# Reading a nanobody interface with biotin carboxyl carrier protein

The starting design is a 125-residue nanobody modelled against the biotin carboxyl carrier protein of acetyl-CoA carboxylase from Prauserella.

Target sequence: MATIKATMPGVFYRCPSPGAEPYVAEGSDVSEGQTIALIEVMKTFNEVKAEVSGTVTKFLIADGDEVSMGQDIMEVDGA

Starting nanobody: QVQLQESGGGLVQPGGSLRLSCAASGFTASDYLMGWFRQAPGKEREFVAASIENYGKTNYADSVKGRFTISTDNAKNTVYLQMNSLNSGDTAVYYCAAARYLVGVWDDEEGYDYWGQGTQVTVSS

Modelled complex:
Amino acid sequence: MATIKATMPGVFYRCPSPGAEPYVAEGSDVSEGQTIALIEVMKTFNEVKAEVSGTVTKFLIADGDEVSMGQDIMEVDGA
Amino acid sequence: QVQLQESGGGLVQPGGSLRLSCAASGFTASDYLMGWFRQAPGKEREFVAASIENYGKTNYADSVKGRFTISTDNAKNTVYLQMNSLNSGDTAVYYCAAARYLVGVWDDEEGYDYWGQGTQVTVSS
Repeated sequence: MATIKATMPGVFYRCPSPGAEPYVAEGSDVSEGQTIALIEVMKTFNEVKAEVSGTVTKFLIADGDEVSMGQDIMEVDGA
Repeated sequence: QVQLQESGGGLVQPGGSLRLSCAASGFTASDYLMGWFRQAPGKEREFVAASIENYGKTNYADSVKGRFTISTDNAKNTVYLQMNSLNSGDTAVYYCAAARYLVGVWDDEEGYDYWGQGTQVTVSS
């Protein structure tokens, strides 16, 4: 069991746009380097990429919530 | 088929007001990054304003802040640009644009996937 952490502070979004499906769903696989979320900083939407591969078990942050650098955002069940 | 249709351009005196419309079809405008750009003769196309209606977010070029307002009528699937206190520097063809995905910066025209045909705004004394 590992977590993916925010690499910058900002506003967290799971989806590439409003109304779109999330980049990854709970229960699906994620690969290292895969985009899993956005963090908005100063009118720029920045990709957050997975640093590990595995199965997404739980999102820890809701859309529109603020995150701090190093805050856990997702649990991943490792290989 | 995604389509954007601008309207509302015309001739206006300095200090006047004009409202541009961008009717969207083939997608829900409030789910997209919707932008307005403009291009004066002999100049590069420049950012004017953008919004993500469902996130309640807007951004404006410094040259238009306080004078222009972007808004969306969800029932009509139409994005508006209200332009007040117009001056000769606002003379341009105005383009409506849309981006499905938000990654990147709002004022980069290369981030927009769909474009309208443009509507001419002319400010003259």

Numbering runs sequentially along each chain, without an antibody numbering scheme. All structures and effects here are computed predictions, and none has been confirmed by experiment.

The nanobody sits across a target loop, C15 to A20, and the neighbouring strands. Its CDR3 runs from target P16 and S17 to K43, T44, F45 and E47, making backbone hydrogen bonds along the way. CDR2 meets target Y13, P18, E40, K43 and F45, while CDR1 touches G19.

Every mutation is in the nanobody. Each mutant is compared with the working design, meaning the best one so far.

## Y101N

Y101N makes predicted binding much weaker. The CDR3 tyrosine rests against target P16, whereas the asparagine mutant has no reliable pose. Aromatic faces pair well with proline rings, and a small polar amide probably cannot replace that surface.

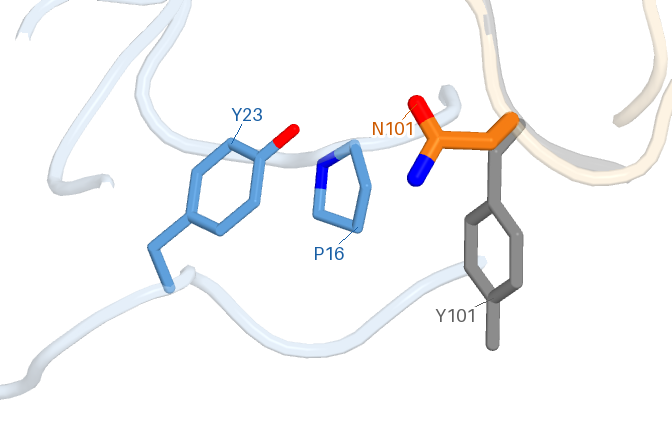
Y101N near target P16 and Y23, with the old side chain gray, the new one orange and target residues blue. Dashes in these pictures mark polar contacts in a single prediction; only those that persist from model to model count as bonds in the text.

## Y101W

With Y101W, predicted binding is stronger. Tryptophan keeps the same partner, target P16, and its broader ring system may cover the proline more fully. This mutant becomes the working design.

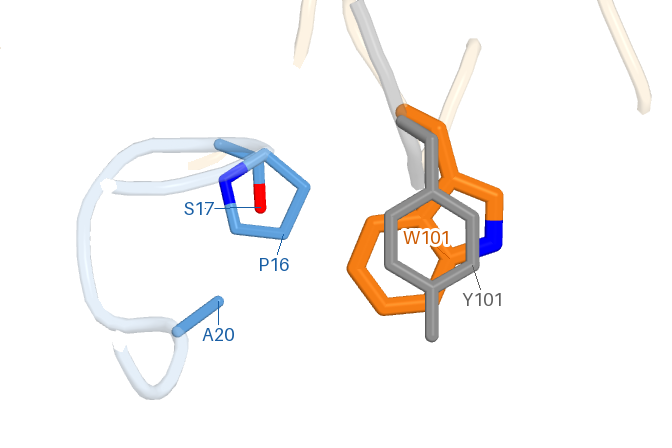
Y101W with target P16, S17 and A20.

## Y55W

The predicted effect of Y55W is strongly negative. In CDR2, the tyrosine lies against target Y13 and P18. Tryptophan keeps both and adds S17, while nanobody D107 gains a salt bridge to target K43. These contacts do not explain the loss, though the larger ring may fit awkwardly. Y55 stays.

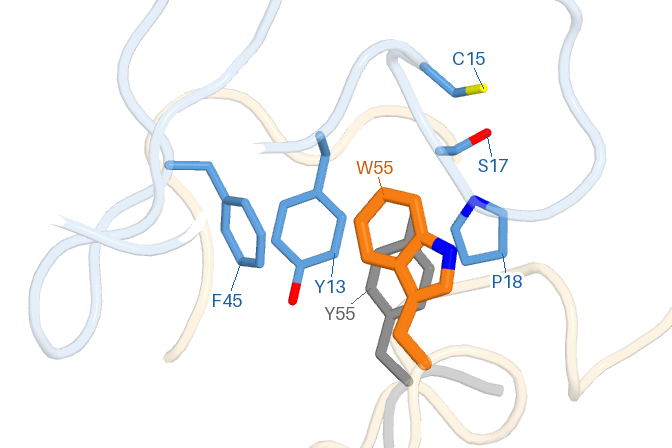
Y55W among target Y13, S17 and P18.

## W101V+L102W

Predicted binding is far weaker for W101V+L102W, and the complex cannot be placed reliably. In the working design, W101 covers target P16, while L102 hydrogen-bonds to the P16 backbone and nestles against S17, P18 and F45. Losing the ring at 101, crowding at 102, or both could be responsible. The pair is dropped.

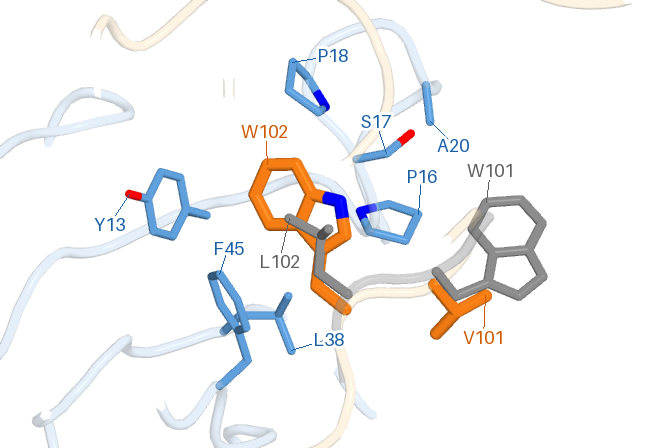
W101V+L102W near target P16, S17, P18 and F45.

## V105W

V105W has a negative predicted effect. The CDR3 valine touches target T44. Tryptophan reaches K43 as well, and nanobody G104 gains a backbone hydrogen bond to T44. The added contacts leave the decline unexplained, a reminder that touching more of the target need not help. The mutation is not kept.

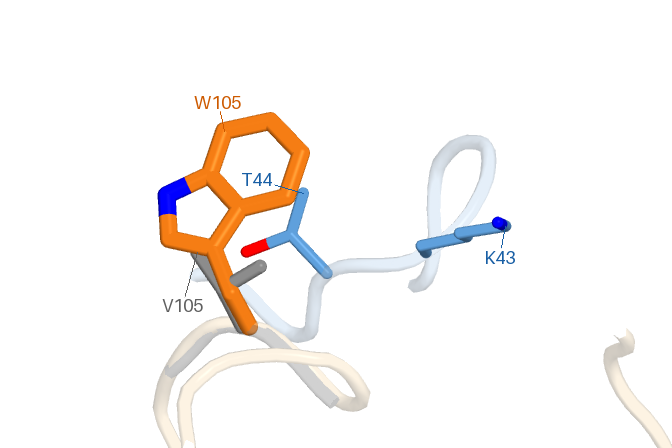
V105W beside target K43 and T44.

## V105R+W106L

Together, V105R+W106L give stronger predicted binding. Arginine lies against target T44, as valine did. Leucine preserves the tryptophan's backbone hydrogen bond and packing with target K43 but gives up F45, and nanobody D107 now settles against K43.

A flexible, polar arginine may suit the threonine's surroundings, or the smaller leucine may let CDR3 sit more comfortably. Neither is tested alone, so the credit is shared and both enter the working design.

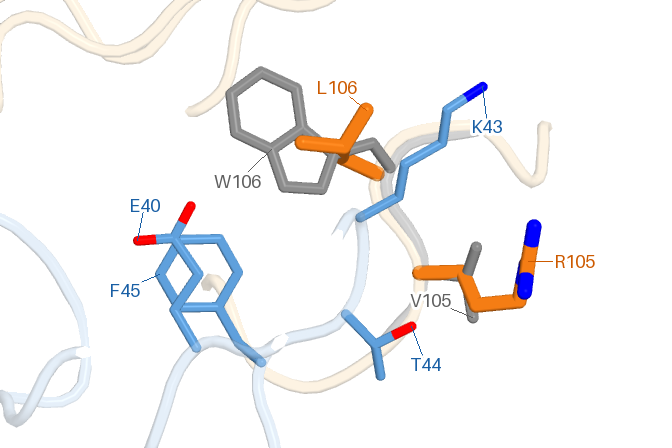
V105R+W106L near target K43, T44 and F45.

## Y55A+N59G

Y55A+N59G leaves predicted binding much weaker, with no dependable pose. These CDR2 mutations remove the ring that meets target Y13 and P18 and the side chain that meets K43. Lost packing is a plausible cause, but it cannot be pinned on either position. Both are discarded.

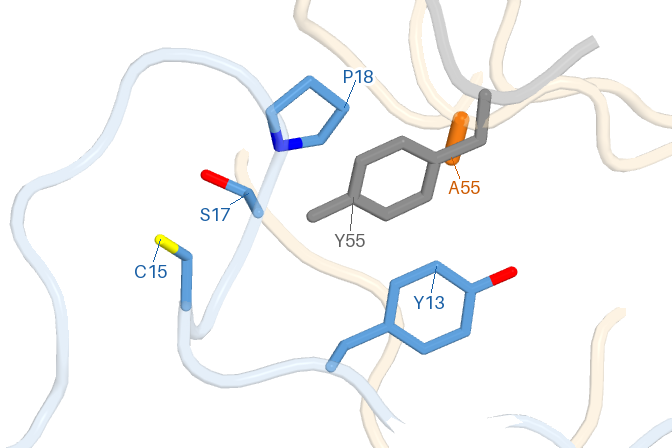
Y55A laid onto the earlier design's pose, near target Y13 and P18.

## S30I+R100Q

Predicted binding is essentially unchanged by S30I+R100Q. Position 30 in CDR1 only grazes target P18, as either serine or isoleucine. In CDR3, R100 hydrogen-bonds to target S17, whereas glutamine just brushes it. Those bonds seem dispensable, unless the mutations offset each other. The working design stays as it is.

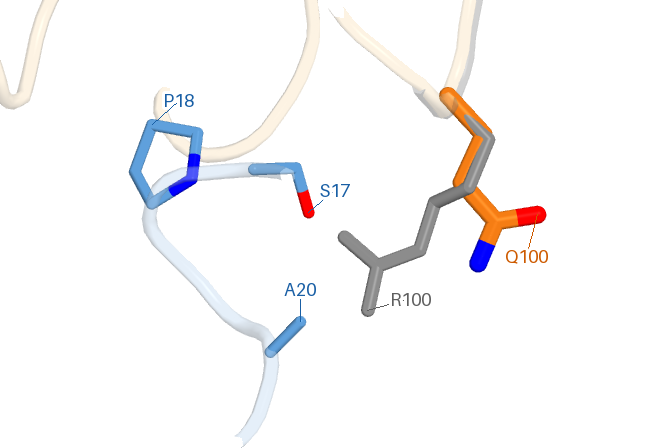
R100Q near target S17, P18 and A20.

## W101G

For W101G, the predicted effect is sharply negative. Where tryptophan covered target P16, glycine only skims P16 and S17, and nanobody D107 also loses its packing on target K43. Read alongside Y101N and Y101W, this suggests that the proline needs a broad aromatic partner. W101 remains.

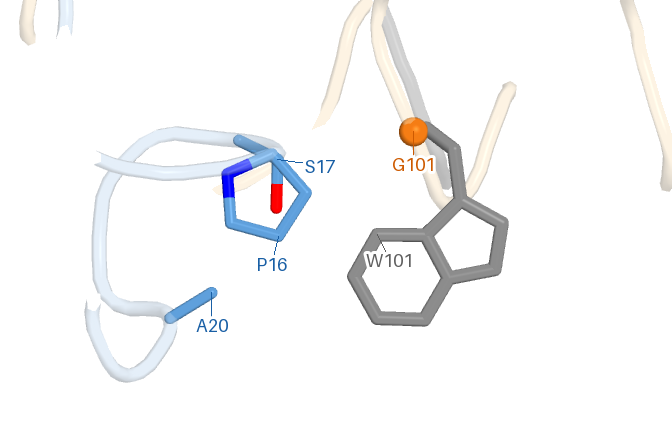
W101G beside target P16, S17 and A20.

## L102V

L102V weakens predicted binding. Valine retains the backbone hydrogen bond to target P16 and the packing on S17 and F45. Elsewhere, nanobody D31 gains target P18 and Y55 gains S17 and F45, but L106 and D107 stop packing against K43. The shorter, beta-branched side chain may shift the loops at the expense of the far end of CDR3. Leucine is retained.

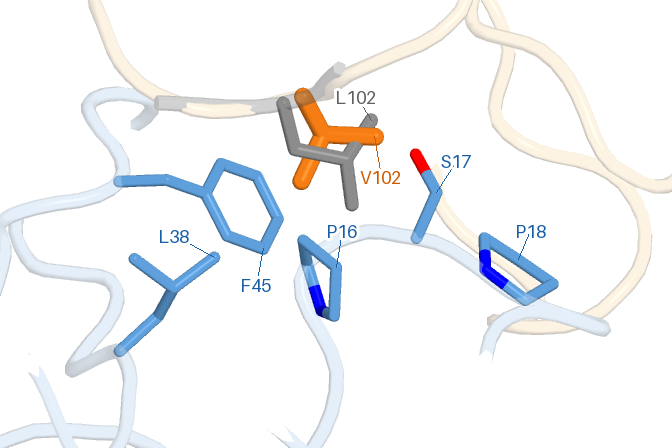
L102V among target P16, S17 and F45.

## I52F+Y55Q

With I52F+Y55Q, predicted binding is far weaker and no trustworthy pose emerges. I52 normally fits against target P18 and F45, and Y55 against Y13 and P18. Phenylalanine could crowd this largely nonpolar patch, and glutamine could cover it poorly, but the pair does not separate these possibilities. Neither is kept.

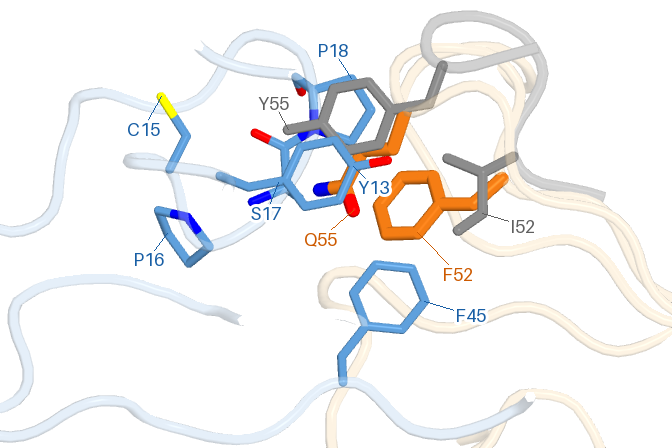
I52F+Y55Q laid onto the earlier design's pose, near target Y13, P18 and F45.

## N54P

The predicted effect of N54P is neutral. Asparagine and proline both rest on target P18, and nanobody L102 picks up packing against P16. This part of CDR2 apparently tolerates a rigid residue and does not depend on the amide. N54 stays.

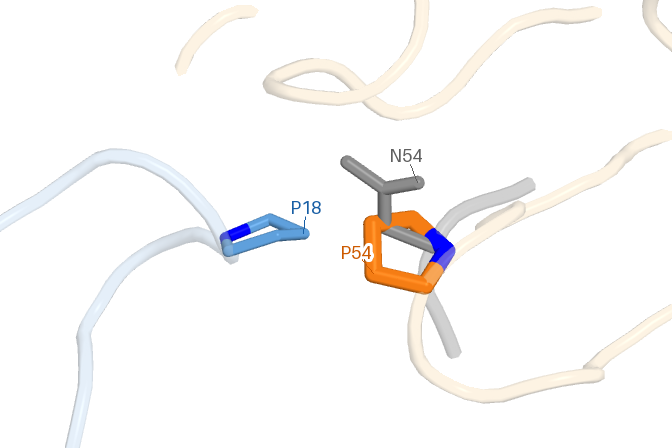
N54P next to target P18.

## D31E

D31E makes no appreciable difference to predicted binding. In the working design, this CDR1 aspartate makes only glancing contact with target S17, P18 and G19. The longer glutamate packs against P18, but proline offers its charge no partner, which may be why nothing is gained. It is not adopted.

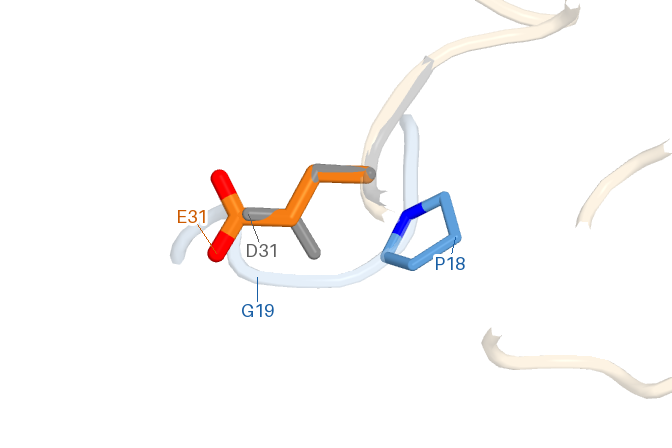
D31E near target P18 and G19.

## G104T

G104T has a strongly negative predicted effect. This CDR3 glycine forms a backbone-to-backbone hydrogen bond with target F45, and the threonine mutant cannot be positioned with confidence. Glycine permits close approach and unusual backbone angles, and a branched side chain could obstruct either. G104 is kept.

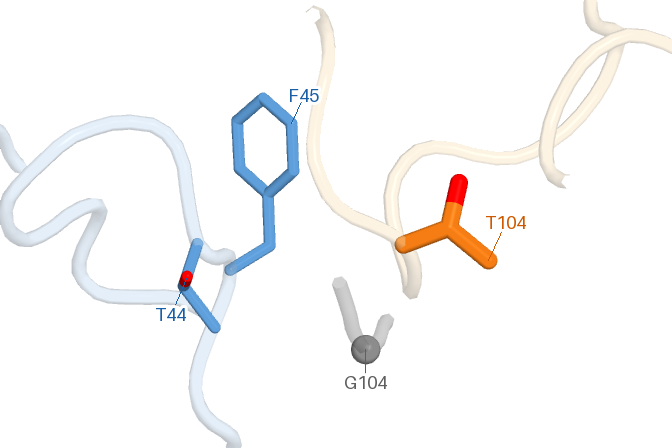
G104T beside target T44 and F45.

## D31S

Predicted binding holds steady with D31S. Like aspartate, serine only brushes target S17 and P18, and the faint contact with G19 disappears. The negative charge seems to contribute little at this edge of the interface. The working design keeps D31.

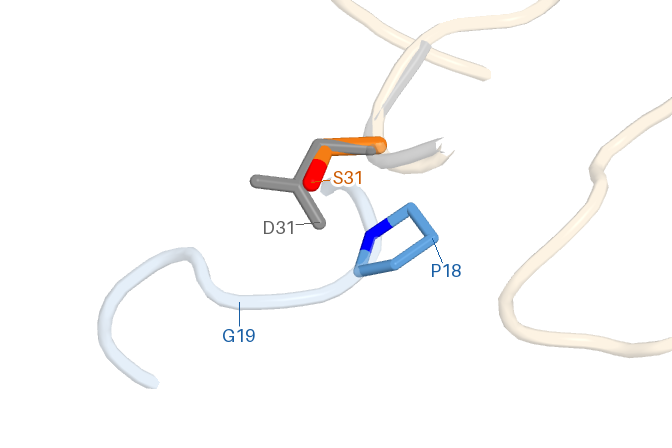
D31S near target P18 and G19.

## D31H+D107S

For D31H+D107S, predicted binding is weaker. Histidine packs against target P18. In CDR3, serine loses the aspartate's packing and salt bridge with target K43 and finds no steady partner. Nanobody T58 gains a backbone hydrogen bond to K43 and L106 reaches F45, without making up the difference.

Since position 31 tolerates glutamate and serine, the lost charge pair is the likelier cause, although histidine is not tested alone. Both mutations are set aside.

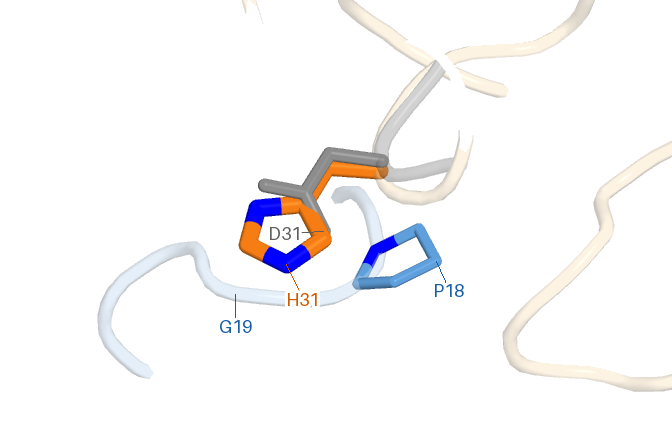
D31H near target P18 and G19.

## G104S

G104S makes predicted binding much weaker. The glycine's backbone pairing with target F45 gives way to an uncertain pose. Serine is small and unbranched, so the trouble with threonine probably goes beyond branching. Glycine stays.

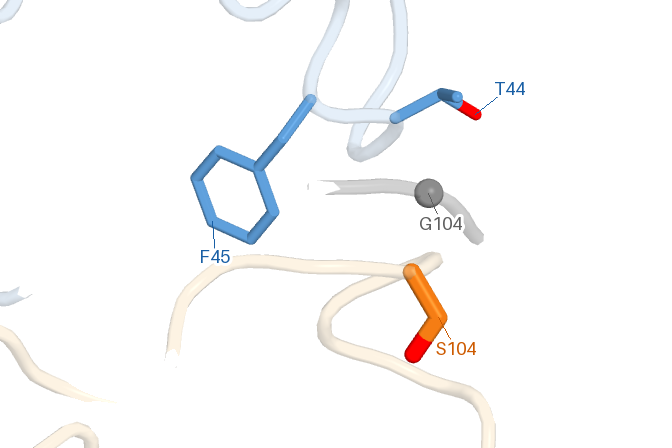
G104S beside target T44 and F45.

## G104M

The predicted effect of G104M is also strongly negative. The backbone hydrogen bond to target F45 survives, and nanobody W101 and L102 gain packing along target P16 to P18. In CDR2, however, N54 loses target P18, and K57 loses its packing and salt bridge with E40.

Making room for methionine may displace the nanobody. Taken with threonine and serine, this suggests that a side chain of any size is costly here, and G104 remains.

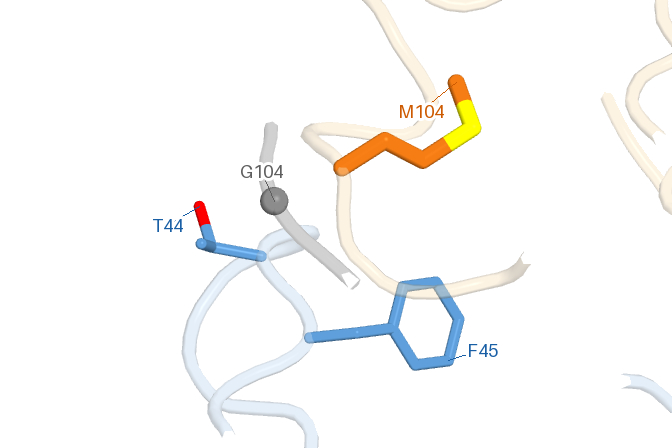
G104M beside target T44 and F45.

## N59Y

N59Y strengthens predicted binding. The CDR2 asparagine packs only on target K43, whereas tyrosine packs on both K43 and E40 and hydrogen-bonds to E40. Nanobody K57 stops packing against E40 but keeps its salt bridge. Tyrosine plausibly suits this spot because its ring can lie along the charged residues' carbon chains while its hydroxyl serves the carboxylate. The mutation is carried forward.

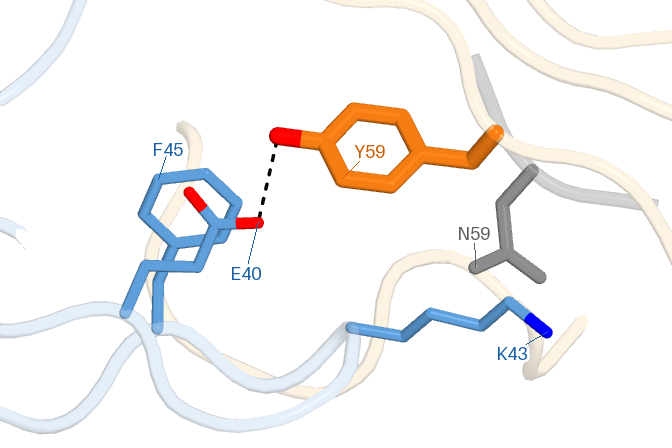
N59Y with target E40, K43 and F45.

## The resulting design

The best design overall is N59Y+Y101W+V105R+W106L. Its predicted binding is much stronger than that of the starting design, and its interface is modelled with confidence.

Final nanobody: QVQLQESGGGLVQPGGSLRLSCAASGFTASDYLMGWFRQAPGKEREFVAASIENYGKTYYADSVKGRFTISTDNAKNTVYLQMNSLNSGDTAVYYCAAARWLVGRLDDEEGYDYWGQGTQVTVSS

In this complex, the framework also reaches target K43, through packing by F47 and a backbone hydrogen bond from Y60. In CDR3, V103 lies against target L38 and E47.

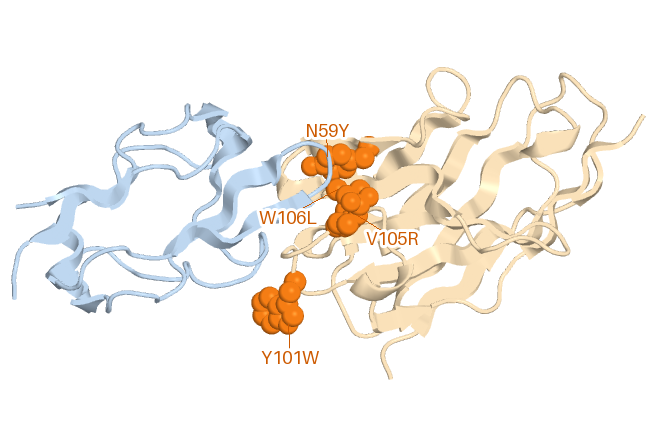
The whole final complex, with the target pale blue, the nanobody pale orange and the side chains that differ from the start as orange spheres.

## What this target wants from a binder

Around the target's P16 to P18 loop and F45, the predictions favor closely fitted nonpolar surfaces. That means a large aromatic at nanobody position 101, preferably tryptophan, with leucine at 102 and tyrosine at 55. Isoleucine at 52 completes the patch, although it is never varied alone.

Along the target's K43 to F45 stretch, they favor backbone pairing, with glycine at 104 and the combination of R105 and L106. For target E40 and K43, they favor tyrosine at 59 and probably aspartate at 107, while K57 supplies a salt bridge to E40. Positions 31 and 54, and apparently 30 and 100, are more forgiving.

The predictions argue against side chains at 104, small residues at 101, valine at 102 and tryptophan at 55 or 105. Extra contacts alone are a poor guide, since several mutants gain them while their predicted binding weakens.